A methionine on a helix stands out at this site on a P-II family nitrogen regulator from Methanoregula, and the binder, a nanobody, gathers several side chains around it. All structures and outcomes here come from computer prediction, and real binding could differ.

Target sequence: MKMIWAMIRPESVQPVITELDNAGICGMTRIKGTGFSRDLGVTPGNIQNPEIPKEILMIVVPDAEVAKAVMLIRTAAKSGPKNIAEGGMIDYGNIFVTYVEESFPIRTAGKTGGILKI

Starting nanobody: EVQLVESGGGLVQPGGSLRLSCAASGRKISDLDMAWFRQAPGQEREFVAGIIADDGTTLYADSVRGRFTNSRDNSKNTLYLQMNSLRAEDTAVYYCAALTFEWDPATGFNRIYIYWGQGTLVTVSS

Numbering is sequential along each chain and follows no antibody scheme. Each variant makes one substitution in the baseline, the best design so far. The three binding loops are CDR1, CDR2 and CDR3.

## Phe101 to aspartate

The binder's Phe101, in CDR3, rests against the target's Thr75, Ala76, Lys78 and Ser79. What happens with aspartate in place of Phe101?

Prediction: Affinity is far lower, and no reliable binding arrangement emerges. Although aspartate could in principle pair with Lys78, it probably cannot replace the broad surface of the ring.

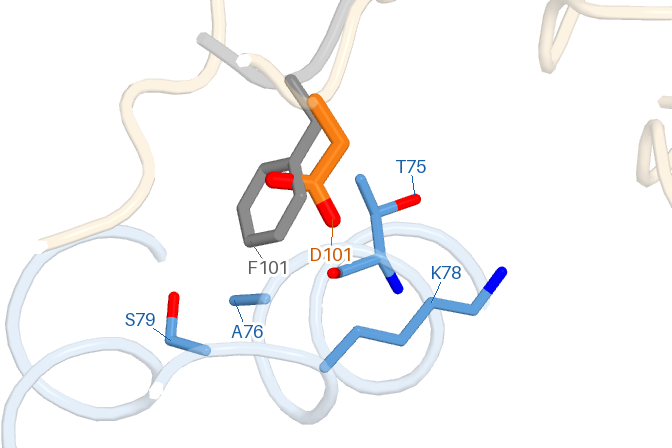
Aspartate in place of Phe101, overlaid on the baseline pose near Thr75, Ala76, Lys78 and Ser79, with the old side chain gray, the new one orange and target residues blue. Throughout, dashed lines are the polar contacts of just the one model drawn; some don't hold up in repeat predictions, and the text doesn't count them.

## Phe109 to tyrosine

Also in CDR3, Phe109 lies on the target's Gln14, Pro15 and Thr18. How does tyrosine in place of Phe109 fare?

Prediction: The variant has lower affinity. Tyrosine keeps only the Gln14 contact, suggesting that its added hydroxyl shifts the ring off Pro15 and Thr18.

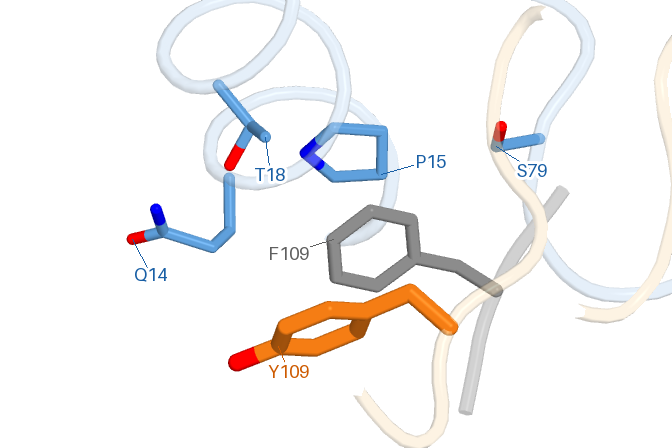
Tyrosine in place of Phe109, with the target's Gln14, Pro15, Thr18 and Ser79.

## Arg111 to histidine

Arg111 of CDR3 leans on the target's Thr18 and Glu19 and forms a salt bridge, a pairing of opposite charges, with Glu19. What follows from histidine in place of Arg111?

Prediction: Affinity is lower, and the nanobody's placement becomes uncertain. Histidine is shorter and mostly uncharged at neutral pH, so it is probably a poor partner for Glu19.

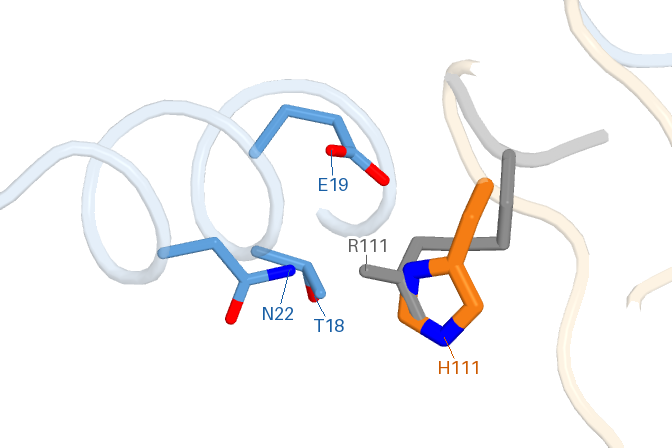
Histidine in place of Arg111, with the target's Thr18, Glu19 and Asn22.

## Leu59 to valine

In CDR2, Leu59 meets the target's hydrophobic Val70 and Met71. What is the effect of valine in place of Leu59?

Prediction: Affinity comes out much lower, with no dependable pose. Valine is also hydrophobic, but it is shorter and branches nearer the backbone, so it may fail to reach this patch.

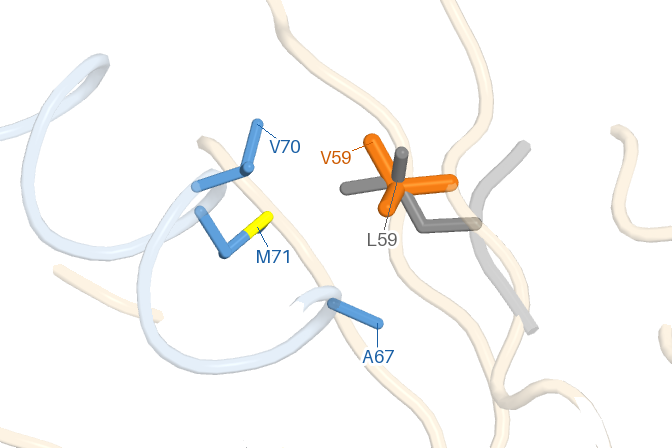
Valine in place of Leu59, with the target's Ala67, Val70 and Met71.

## Ile112 to tyrosine

Ile112 of CDR3 nestles against the target's Glu19, Leu72 and Thr75, while its backbone hydrogen-bonds to Glu19. What does tyrosine in place of Ile112 do?

Prediction: This substitution gives far lower affinity and leaves the pose unresolved. The space between the target's helices is probably too tight for a large ring.

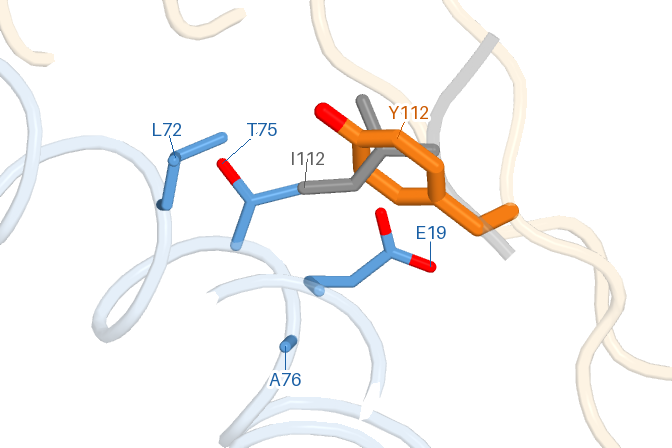
Tyrosine in place of Ile112, with the target's Glu19, Leu72, Thr75 and Ala76.

## Ile112 to aspartate

The baseline retains Ile112 against the target's Glu19, Leu72 and Thr75. What about aspartate in place of Ile112?

Prediction: Affinity is again far lower, without a trustworthy pose. Aspartate is small enough, but it likely sacrifices hydrophobic contact and brings a negative charge close to Glu19.

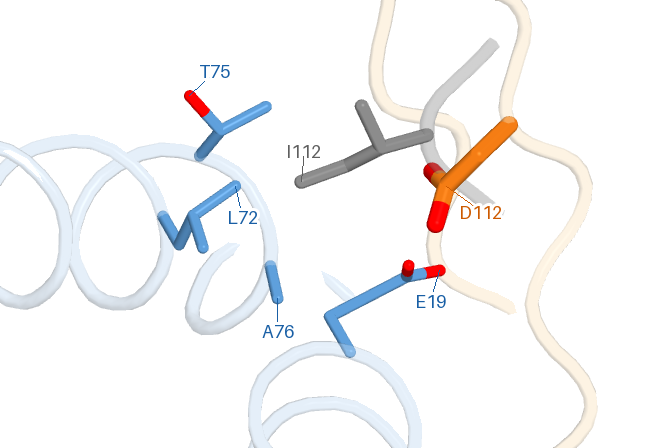
Aspartate in place of Ile112, overlaid on the baseline pose near the target's Glu19, Leu72, Thr75 and Ala76.

## Asn110 to aspartate

Asn110 of CDR3 only grazes the target's Pro15, Glu19 and Ser79. How does the design respond to aspartate in place of Asn110?

Prediction: Affinity is higher, and this variant becomes the baseline. Asp110 just brushes Glu19 and Ser79. Elsewhere, the binder's Ile52 loses contact with the target's Met71, and its Phe101 with Ala76. These contacts do not explain the gain.

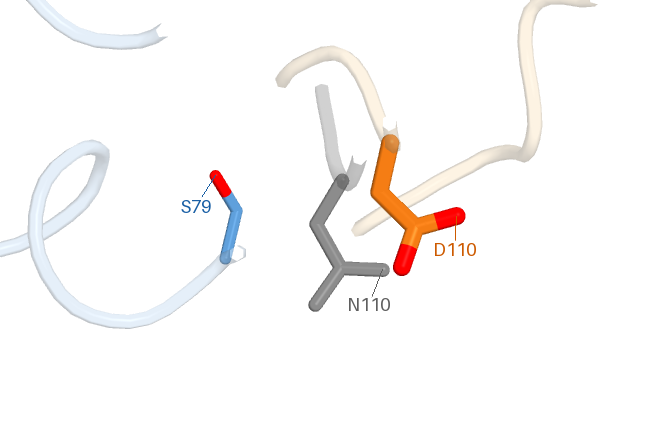
Aspartate in place of Asn110, with the target's Ser79.

## Phe109 to methionine

With Asp110 now beside it, Phe109 still covers the target's Gln14, Pro15 and Thr18. What results from methionine in place of Phe109?

Prediction: Much lower affinity results. Methionine scarcely reaches Gln14 and Thr18, although the Ile52 contact with Met71 and the Phe101 contact with Ala76 return. Together with the tyrosine variant, this suggests that the patch prefers a flat, wholly nonpolar ring.

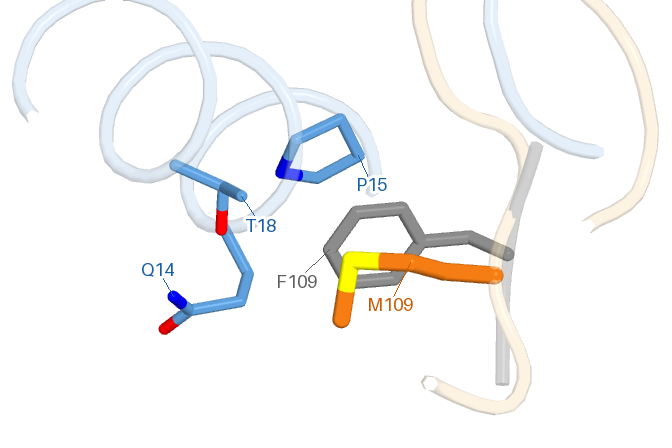
Methionine in place of Phe109, with the target's Gln14, Pro15 and Thr18.

## Arg111 to isoleucine

The binder's Arg111 touches the target's Thr18 and pairs with Glu19. Where does isoleucine in place of Arg111 leave the design?

Prediction: It leaves affinity far lower and the pose in doubt. Isoleucine offers hydrophobic surface but, much like histidine, lacks the reach and charge that Glu19 seems to need.

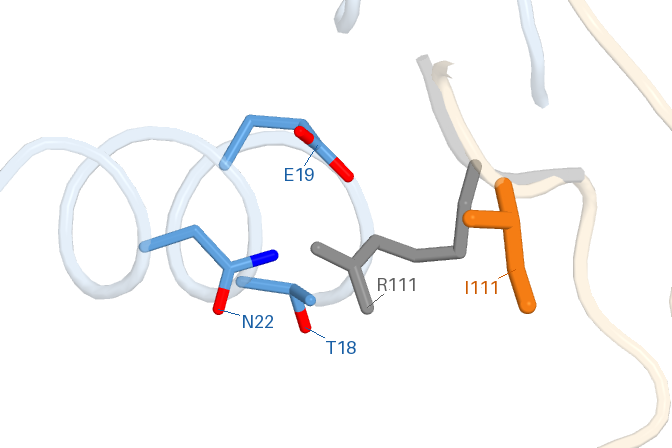
Isoleucine in place of Arg111, with the target's Thr18, Glu19 and Asn22.

## Ile52 to aspartate

In the current baseline, Ile52 of CDR2 rests on the target's Arg74. What happens with aspartate in place of Ile52?

Prediction: The variant shows higher affinity and is carried forward, keeping Asp110. Asp52 forms salt bridges with both Arg74 and Lys78, and the binder's Thr57 settles against Arg74. A carboxylate probably suits these two positive side chains, one helical turn apart, better than a hydrocarbon does.

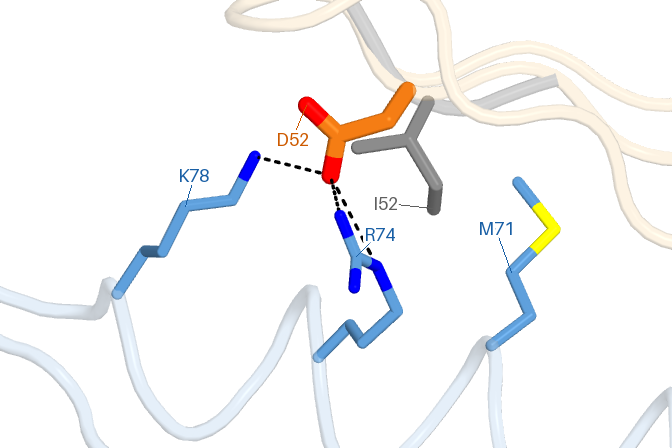
Aspartate in place of Ile52, with the target's Met71, Arg74 and Lys78.

## Gly50 to valine

Gly50 of CDR2 has no side chain and makes only faint contact with the target's Met71. How does valine in place of Gly50 compare?

Prediction: Affinity is much lower. Valine does press against Met71, but the binder's Ala35 loses its own contact there. The added bulk may intrude on room that the methionine needs.

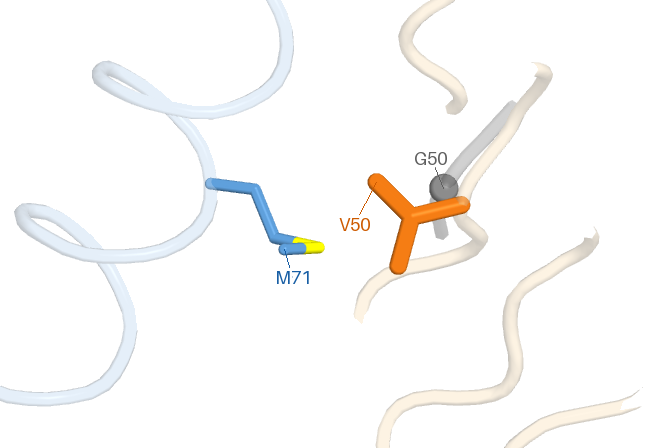
Valine in place of Gly50, with the target's Met71.

## Asp52 to glutamate

The binder's Asp52 bridges to the target's Arg74 and Lys78. What is the effect of glutamate in place of Asp52?

Prediction: Far lower affinity follows, and no convincing pose is found. The charge is unchanged, so the extra carbon probably misplaces the carboxylate or crowds the interface.

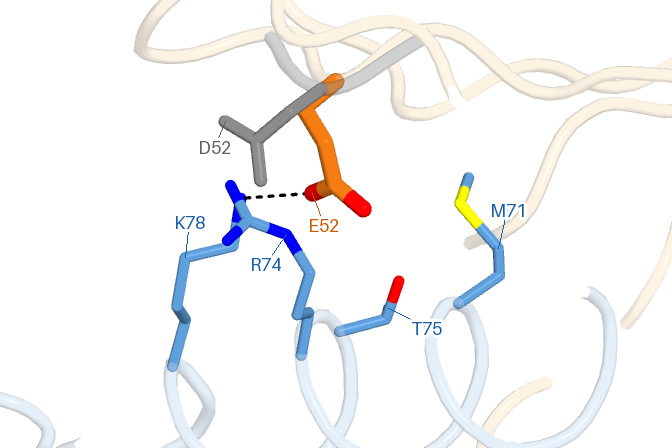
Glutamate in place of Asp52, with the target's Met71, Arg74, Thr75 and Lys78.

## Ile112 to valine

The binder's Ile112 now sits against the target's Glu19, Thr75 and Ala76, keeping its backbone hydrogen bond to Glu19. How does valine in place of Ile112 fare?

Prediction: Affinity is lower, though the drop is smaller than those seen with tyrosine and aspartate. Valine keeps the same partners and the hydrogen bond, so these do not account for the loss. With one carbon fewer, it may fill the space less snugly.

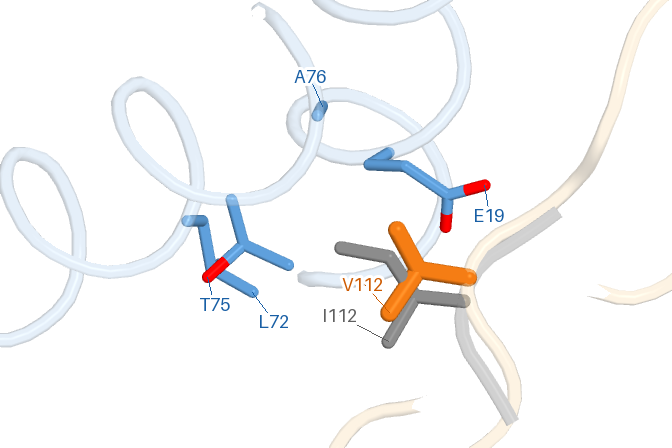
Valine in place of Ile112, with the target's Glu19, Leu72, Thr75 and Ala76.

## Asp33 to tyrosine

Asp33 of CDR1 hydrogen-bonds to the target's Thr75 and, in this baseline, forms a salt bridge with Lys78. What does tyrosine in place of Asp33 bring?

Prediction: It brings much lower affinity and no settled pose. The bulky, neutral ring cannot form the salt bridge and is unlikely to reproduce the short link to Thr75.

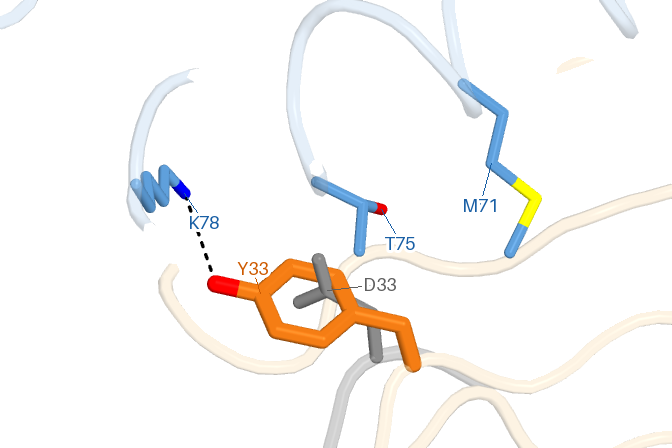
Tyrosine in place of Asp33, with the target's Met71, Thr75 and Lys78.

## Arg111 to asparagine

The binder's Arg111 still lies along the target's Thr18 and pairs with Glu19. What follows from asparagine in place of Arg111?

Prediction: Affinity is far lower, and asparagine holds no lasting contact with the target. The binder's Asp33 and Asp110 gain contacts with Met71 and Ser79 respectively, while its Ala35 leaves Met71 and its Phe109 leaves Thr18. Polarity without length or charge appears insufficient.

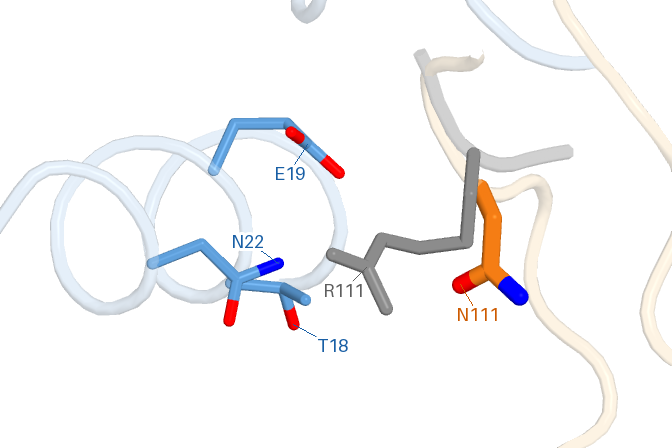
Asparagine in place of Arg111, with the target's Thr18, Glu19 and Asn22.

## Arg111 to tyrosine

Starting again from Arg111, with its Thr18 contact and Glu19 salt bridge, what about tyrosine in place of Arg111?

Prediction: Here too affinity is much lower, and the placement is unreliable. Tyrosine is long and can donate a hydrogen bond, but like the other replacements it lacks a steady positive charge, the likeliest common cause.

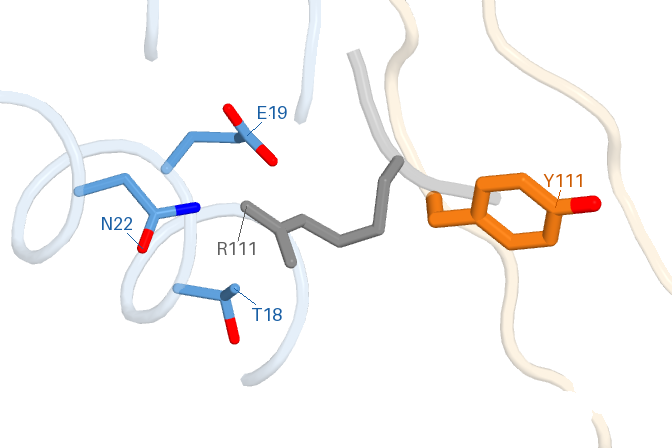
Tyrosine in place of Arg111, with the target's Thr18, Glu19 and Asn22.

## Asp33 to glutamate

The binder's Asp33 links to the target's Thr75 by a hydrogen bond and to Lys78 by a salt bridge. How does glutamate in place of Asp33 compare?

Prediction: The variant's affinity is far lower. Glutamate keeps the salt bridge and touches Thr75, but the hydrogen bond is gone. As with tyrosine, a longer side chain seems to miss the geometry that aspartate achieves.

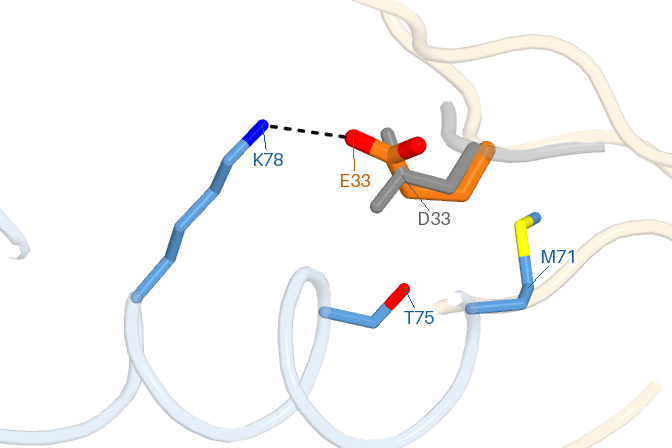
Glutamate in place of Asp33, with the target's Met71, Thr75 and Lys78.

## What the target wants

The best design carries aspartate in place of Asn110 and aspartate in place of Ile52. Its predicted affinity is far higher than that of the starting nanobody, and its modelled interface is moderately confident.

Best design: EVQLVESGGGLVQPGGSLRLSCAASGRKISDLDMAWFRQAPGQEREFVAGIDADDGTTLYADSVRGRFTNSRDNSKNTLYLQMNSLRAEDTAVYYCAALTFEWDPATGFDRIYIYWGQGTLVTVSS

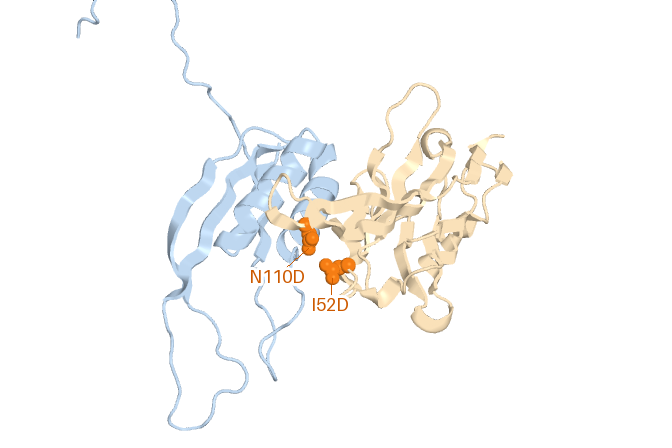
The whole complex, with the target pale blue, the binder pale orange and the substituted Asp52 and Asp110 side chains as orange spheres.

Around the target's Met71, the predictions favor a hydrophobic lining with room to spare: leucine at binder position 59 and glycine at 50. The binder's Ala35, Phe47 and Leu99 also touch Met71, but were never varied.

Facing the target's Arg74, Thr75 and Lys78, they favor short acidic side chains, Asp33 and Asp52, joined by the untested Asp54 and Asp55.

In CDR3, they favor phenylalanine at 101 and 109, arginine at 111 to pair with the target's Glu19, and isoleucine at 112 between the helices. Aspartate is preferred to asparagine at 110, for unclear reasons.

The predictions argue against lengthening Asp33 or Asp52, adding bulk at 50 or 112, shortening Leu59 or Ile112, removing the charge at 111, and putting aspartate at 101 or 112. Even a close chemical relative can lower predicted affinity here, so length and shape deserve as much attention as charge.